The target is a glycosyltransferase 2-like domain-containing protein from the Patescibacteria group. The site is a β-strand, together with the loops at its ends and the helices on either side, and the binder is a 64-residue miniprotein.

Target sequence: MIKRANISVIIPIFNEEKTIGDVIKIVGSWPMQPEIVVVDDGSTDGSDLVVWDLGVNIRFVKLKQNHGKGWALAQGIKESGGEVLMFLDGDIVGLTHKDLEKLIAPILNNRVDMVLGAVRFLRFKLLGPVPAISGVRVVLRKNVDSHFETMKTTGYGVEMLLNKIHANLRVMTVDLPTVYIVDKLKKQSIGVALTSYIKEWEEVGKQILAGWKT

Starting binder: MKKAIDRGRTVYVETDPDDPDKITTYYIEQPDGRFSTIYLKVIDDDGNPVEVIDHLKPEDIDEE

Modelled complex:
Amino acid sequence: MIKRANISVIIPIFNEEKTIGDVIKIVGSWPMQPEIVVVDDGSTDGSDLVVWDLGVNIRFVKLKQNHGKGWALAQGIKESGGEVLMFLDGDIVGLTHKDLEKLIAPILNNRVDMVLGAVRFLRFKLLGPVPAISGVRVVLRKNVDSHFETMKTTGYGVEMLLNKIHANLRVMTVDLPTVYIVDKLKKQSIGVALTSYIKEWEEVGKQILAGWKT
Amino acid sequence: MKKAIDRGRTVYVETDPDDPDKITTYYIEQPDGRFSTIYLKVIDDDGNPVEVIDHLKPEDIDEE
């Protein structure tokens, strides 16, 4: 009875008109039929036009200005109803229903409290995945709901906050070998900045990397 | 449910019963005749809902 409403997919976007359509279509055609919450973090391109034309039922949350991914995720969580939250980036390609099943199954089977999707970088295919900074995640609402205000202020550090929240919880990484982030100059710059922030969150990053290797 | 023209496309909208100028839902007819539903919320810098729709003006909405 509550199975369909139990999962919310939250997709924060900022100027992702070229990639967002395919992400939403794959989620919208997924037999699980989750709630789909798209959070537009102040886009200035045609991202909303793409969303309007997809023929998919969506909760669309439009922020008037860009505030950063943490703010967008916080608002998306607030506007969603699912007990299981799936975060997807709007700038990935190659996502399949099989990938969605791999991401969701460990949570639904009560094996872990967070799943990290290990995705790759399209521009740098020889660089392996870096799960610690992945925006592709599945979490339980009960573990993140109390962090709304902190999440609003992390800006582009929200992945590190999520790592910290789950430091003493069960975490799993699943490999998504055909899923790639479409690298933009801004994304490359953010990647470099996040490498610096990993040192600040060192203990949580070690836990995630250790799980990935084993 | 009200009819509107949004960027050259016919759409149907629902408005807030307490504020008929505040659009809360779009029903968008697709080329194959199906309708998709967009539940819209616009959020200001403080996290509060606001009513500004920058691509659809009140005069573009037909009253029933």
């Amino acid at each position: 009875m509550i199975k369909r409403a139990n999962i919310s997919v939250i997709i924060p976007i900022f100027n992702e008109e070229k990639t967002i359509g395919d992400v939403i279509k794959i989620v919208g055609s997924w037999p699980m039929q989750p709630e789909i919450v798209v959070v537009d973090d102040g886009s200035t391109d045609g991202s909303d036009l793409v969303v309007w034309d997809l023929g998919v039922n969506i909760r669309f949350v439009k922020l008037k200005q860009n505030h950063g991914k943490g703010w967008a995720l916080a608002q998306g969580i607030k506007e969603s109803g699912g007990e299981v939250l799936m975060f997807l980036d709007g700038d990935i390609v190659g996502l399949t229903h099989k990938d969605l099943e791999k991401l969701i199954a460990p949570i639904l089977n009560n094996r872990v409290d967070m799943v990290l999707g290990a995705v790759r970088f399209l521009r740098f295919k020889l660089l392996g995945p870096v799960p610690a900074i992945s925006g592709v995640r599945v979490v339980l609402r009960k573990n993140v709901d109390s962090h709304f205000e902190t999440m609003k202020t992390t800006g582009y550090g929200v992945e590190m906050l999520l790592n910290k929240i789950h430091a003493n919880l069960r975490v799993m990484t699943v490999d998504l070998p055909t899923v790639y982030i479409v690298d933009k100059l801004k994304k490359q710059s953010i990647g470099v900045a996040l490498t610096s922030y990993i040192k600040e969150w060192e203990e949580v990053g070690k836990q995630i990397l250790a799980g990935w290797k084993t | 449910m009200k009819k509107a023209i949004d960027r050259g496309r016919t759409v149907y909208v629902e408005t807030d019963p307490d504020d008929p100028d505040k659009i809360t839902t779009y029903y968008i007819e697709q080329p194959d005749g199906r309708f998709s539903t967009i539940y819209l919320k616009v959020i200001d810098d403080d996290g509060n809902p606001v009513e500004v729709i920058d691509h659809l003006k009140p005069e573009d909405i037909d009253e029933e």

None of these binders has been made or tested, so every structure and every effect on binding is a computed prediction.

The target's strand runs from I58 to L63. One neighbouring helix presents D48, L49, W52 and D53, and the other presents W71, Q75 and E79. The starting binder, our first running best, pairs its fourth strand with the target's strand through backbone hydrogen bonds.

Would the D60I mutant bind the target better or worse than the running best? Better, by prediction, and it becomes the running best. Binder position 60, in the fifth strand, makes no lasting target contact as aspartate or as isoleucine. Elsewhere, binder R7 moves its salt bridge from target D48 to D53, while binder V42 and V50 meet target K62 and K64, respectively. Any benefit of trading the charge for a hydrophobic group seems indirect.

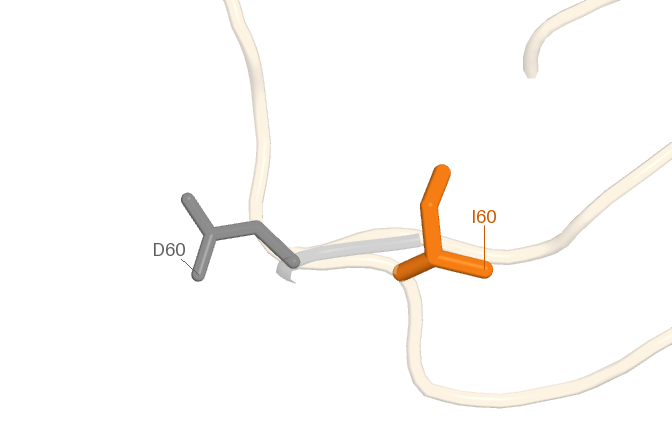
Binder substitution D60I, with no target residue near enough to draw; close-ups show the old side chain in gray, the new one in orange and target residues in blue. These views use one predicted model apiece and draw its polar contacts as dashes; the discussion ignores those that don't recur across predictions.

What happens to affinity when Y39F is introduced into the binder's fourth strand? Predicted affinity holds steady, and the running best stays. Phenylalanine, like tyrosine, lies against target R59 and keeps the backbone hydrogen bonds to target I58 and F60. Binder H55 loses contact with target L49, but the tyrosine hydroxyl appears dispensable.

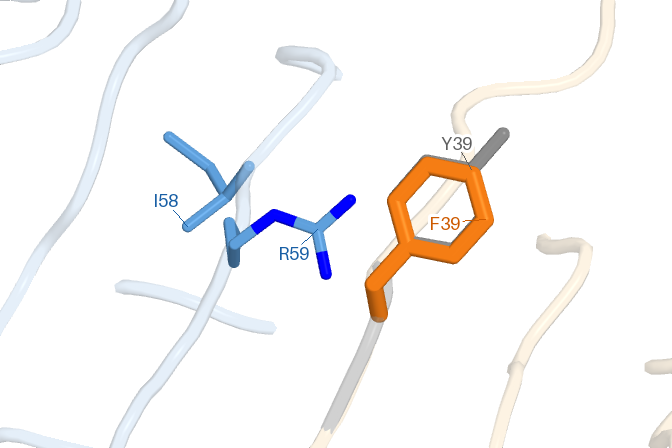
Y39F beside target I58 and R59.

How does T37E, on the same strand, fare against the running best? It fares far worse in the prediction. Binder T37 hydrogen-bonds through its backbone to target N57 and I58, whereas the mutant cannot be placed reliably on the target. Threonine's β-branched side chain favors an extended backbone, so glutamate may weaken the pairing, though there are no dependable new contacts to check this against.

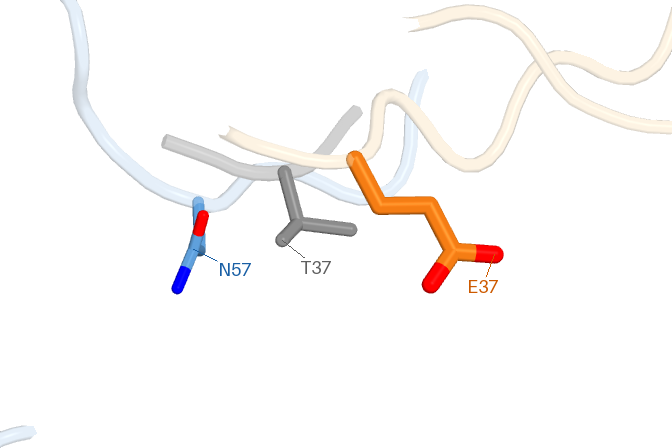
T37E beside target N57.

Would I38L, one residue along, bind better or worse? Worse, according to the model. Binder I38 rests against target W52; leucine keeps that contact and also reaches target F60. Around it, the binder's S36 and V42 lose contacts, and its D6 hydrogen-bonds to target W52 while approaching the like charge of target D53. Since the two side chains are isomers, shape or strand preference probably matters more than size here.

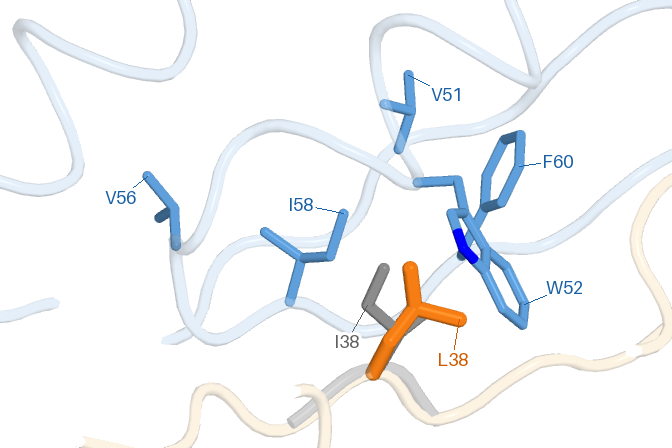
I38L among target V51, W52, V56, I58 and F60.

What does S36P, also in the fourth strand, do to affinity? Computed affinity falls sharply. Serine sits against target G55 and V56, while proline holds no steady contact. Binder Q30 and R34 also let go of target G55, and binder R9 loses its salt bridge to target D53. Proline restricts the backbone and lacks an amide hydrogen, so it plausibly distorts the strand more than new contacts with target W52 and N57 can offset.

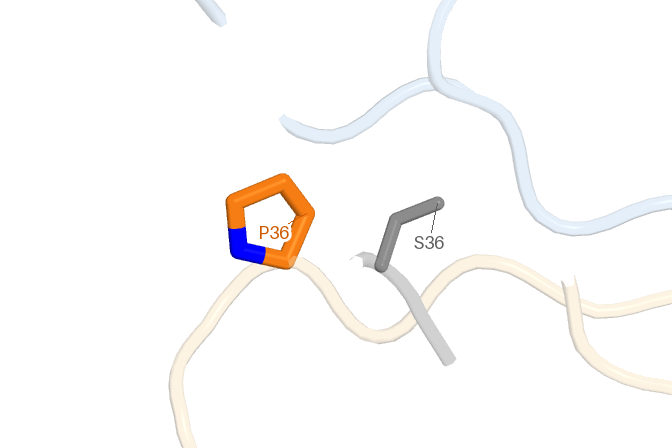
S36P, with the old binder laid onto the new pose and no target residue near enough to draw.

How does a mutant combining R9Y, T37I and L40I fare? It is predicted to fare worse. Binder R9, in the second strand, forms a salt bridge with target D53 and a hydrogen bond to the backbone of target W52; tyrosine only grazes D53. Binder I37 preserves threonine's backbone bonds and leans on target N57, while binder position 40 shifts from target W52 to F60. Binder R34 also loses its bond to target G55. The missing arginine is a reasonable suspect, but this mutant cannot separate the three substitutions.

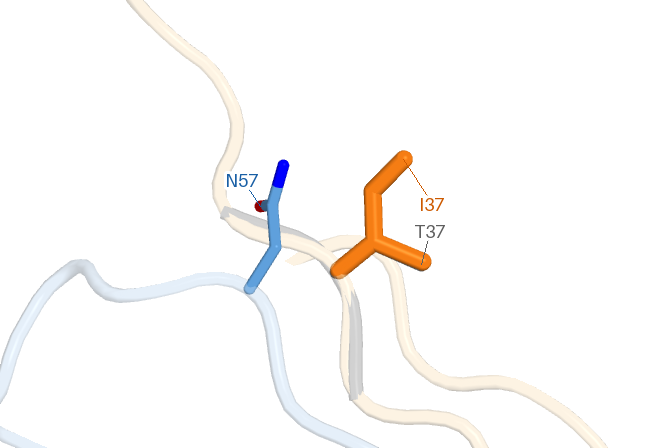
T37I, one of the three substitutions, beside target N57.

Would I38T bind better or worse than the running best? Far worse, the prediction says. Threonine still touches target W52 and adds target I58, while binder S36 leaves target V56. It retains isoleucine's β-branch, so branching alone is not enough. A likely cost is putting a smaller, hydroxyl-bearing side chain into largely hydrophobic surroundings.

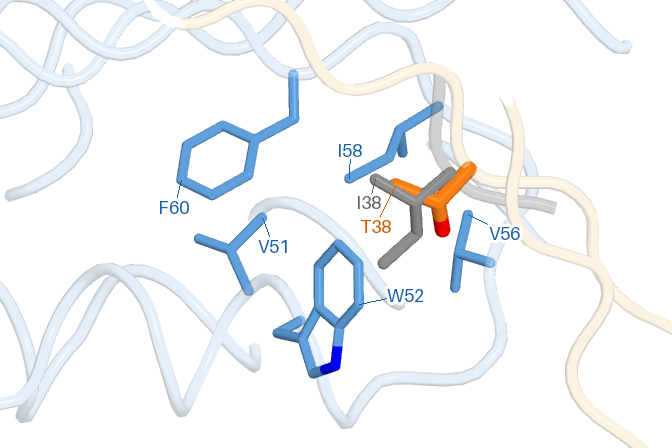
I38T among target V51, W52, V56, I58 and F60.

What happens when R7Q is introduced into a binder loop? Modelled affinity falls. Arginine forms a salt bridge with target D53, and the shorter, neutral glutamine finds no lasting partner. No other contact changes, which suggests that a positive charge facing this acidic helix is useful.

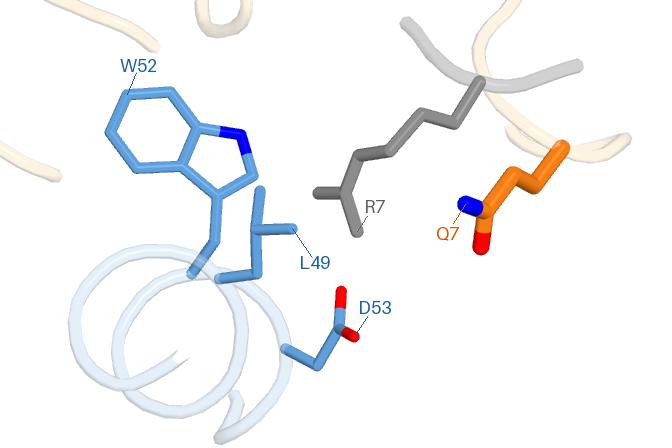
R7Q near target L49, W52 and D53.

How does K41N, in the fourth strand, compare with the running best? It fares about equally in the model and is not kept. Asparagine retains the backbone bonds to target F60 and K62 but gives up lysine's packing and salt bridge with target E79. Either that bridge contributes little, or new contacts compensate: binder L40 meets target F60, and binder I43 meets target Q75.

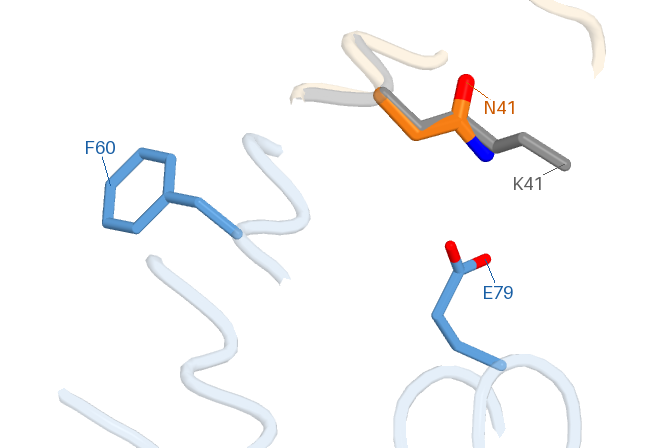
K41N with target F60 and E79.

Would I43M, farther along that strand, bind better or worse? Neither; predicted binding is about the same, and isoleucine stays. Both residues nestle against target V61 and L63 and make backbone bonds to target K62 and K64. The longer, flexible methionine also reaches target E79, with no evident benefit.

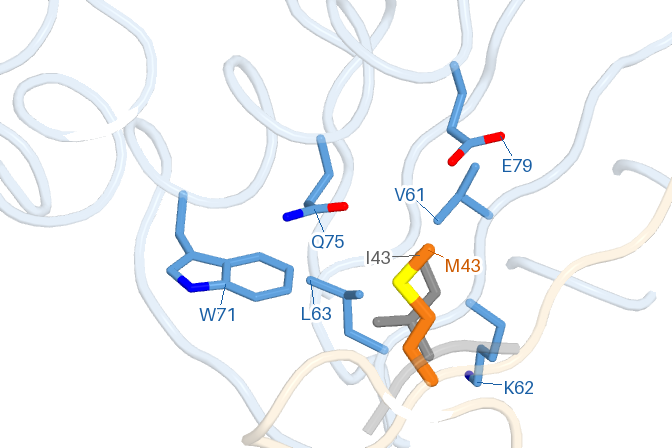
I43M among target V61, K62, L63, W71, Q75 and E79.

What happens to affinity with K41Y? Predicted affinity drops steeply. Tyrosine keeps the backbone bonds and still touches target E79, but the salt bridge goes, as does binder H55's contact with target L49. Asparagine lost the same bridge, and Y39F the same histidine contact, without a clear penalty. The bulky ring may fit poorly here, though the contacts do not explain so large a fall.

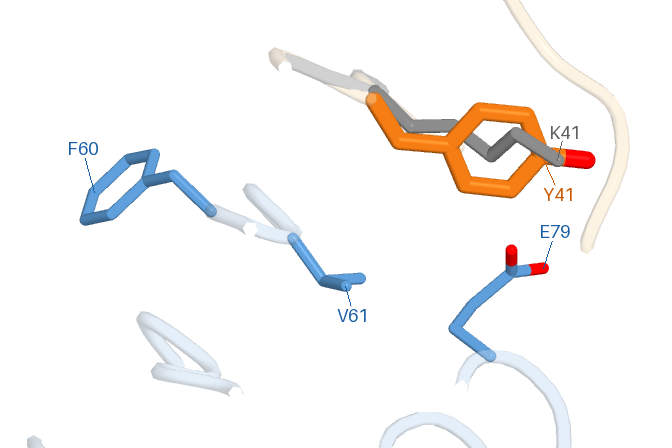
K41Y with target F60, V61 and E79.

How does D45H, in the loop after the fourth strand, fare? About equally, by computation, so the running best is unchanged. Aspartate touches and hydrogen-bonds to target H67; histidine keeps the touch without the bond, while binder V42 gains contact with target K64. That hydrogen bond does not appear essential.

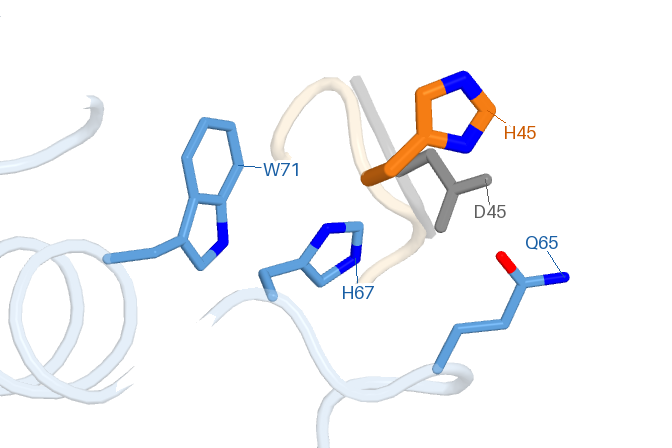
D45H near target Q65, H67 and W71.

Would the loop substitution L56W make the binder better or worse? Worse, in the prediction. Leucine lies against target D48 and W52, and tryptophan extends those contacts to target F60. Binder L40 also reaches F60, but binder H55 leaves target L49. The large indole may disturb the loop's fit even as it touches more of the target.

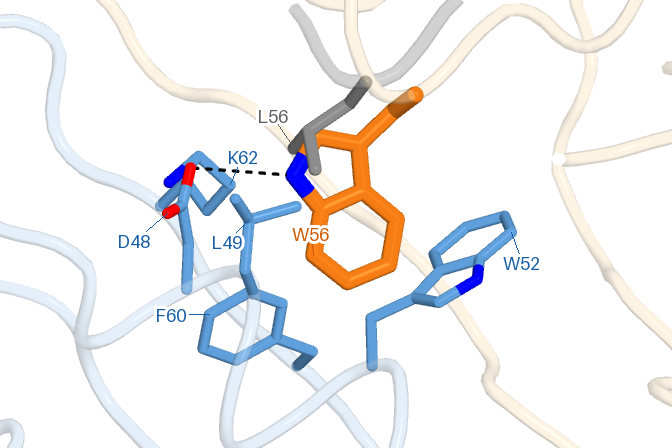
L56W among target D48, L49, W52, F60 and K62.

What happens to affinity when R9F is introduced? It is predicted to fall a long way. Phenylalanine merely brushes target D53 and replaces neither arginine's salt bridge there nor its hydrogen bond to the backbone of target W52. Tyrosine lost the same interactions, and this single substitution strengthens the inference that binder position 9 needs a charged hydrogen-bond donor.

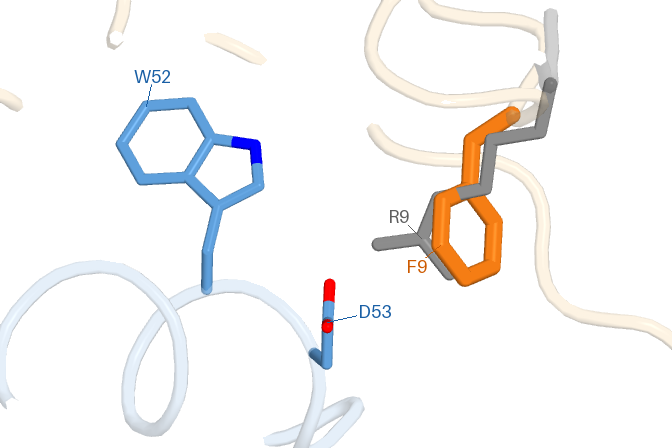
R9F beside target W52 and D53.

How does the combination of Y39F, V52A and I53P fare? It fares better in the model, and all three substitutions enter the running best. Binder F39 keeps tyrosine's contacts. In the binder's loop, position 52 has no steady target contact before or after, and proline rests against target K62 as isoleucine did. Elsewhere, binder L40 gains target F60, binder S36 loses target V56, and binder D6 bonds to target W52 while nearing the like-charged D53. Y39F alone was neutral, so a reshaped or stiffer loop may help, but no single substitution can take the credit.

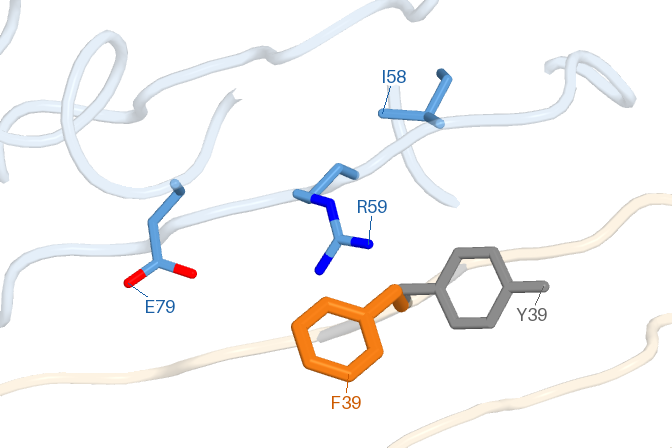
Y39F, one of the three substitutions, with target I58, R59 and E79.

Would I38Y bind better or worse than this running best? Far worse, by prediction. Isoleucine sits against target W52, but with tyrosine no trustworthy bound arrangement emerges. The ring is probably too large for the space. Together with leucine and threonine, it suggests a position sensitive to shape, polarity and size.

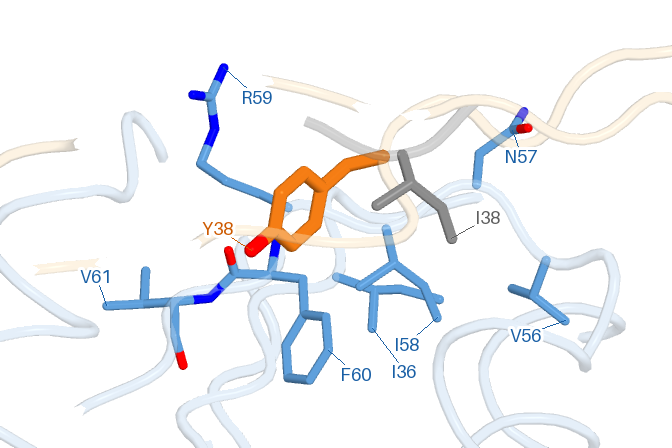
I38Y laid onto the earlier design's pose, with target I36, V56, N57, I58, R59, F60 and V61.

What happens to affinity when K22I is introduced into a binder loop? Computed affinity rises, and this mutant becomes the running best. Neither lysine nor isoleucine makes a lasting target contact. Elsewhere, binder R9 regains its bond to the backbone of target W52, binder L40 settles against W52, and binder D45 bonds to target Q65, while binder D6 and P58 leave W52. The effect looks indirect, and the contacts do not reveal how it arises.

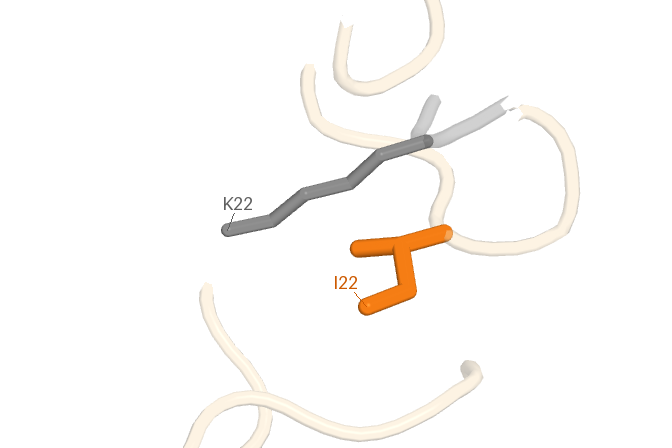
K22I, with the old binder laid onto the new pose and no target residue near enough to draw.

The best design overall carries K22I, Y39F, V52A, I53P and D60I. It is predicted to bind far better than the start, with a confidently modelled interface.

Final binder: MKKAIDRGRTVYVETDPDDPDIITTYYIEQPDGRFSTIFLKVIDDDGNPVEAPDHLKPEIIDEE

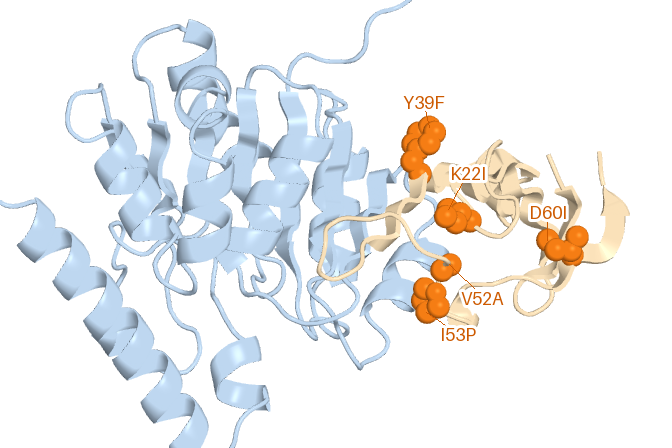
The whole final complex, with the target in pale blue, the binder in pale orange and side chains that differ from the start as orange spheres.

So what does this target want from a binder? The predictions favor an undistorted strand whose positions 37, 39, 41 and 43 pair with the target's backbone from I58 to K64. Threonine suits 37, either tyrosine or phenylalanine suits 39, lysine or asparagine suits 41, and isoleucine or methionine suits 43. They also favor a hydrophobic cradle for target W52, formed by binder Y26, I28, I38, L40 and L56, with isoleucine preferred over everything else tried at 38. Arginines at binder positions 7 and 9 complement target D53.

The predictions argue against proline at binder position 36, glutamate at 37, glutamine at 7, and the aromatic replacements tried at 9, 38, 41 and 56. They favor preserving the paired strand, the cradle and the arginines, and seeking gains at the edge of the interface or beyond it.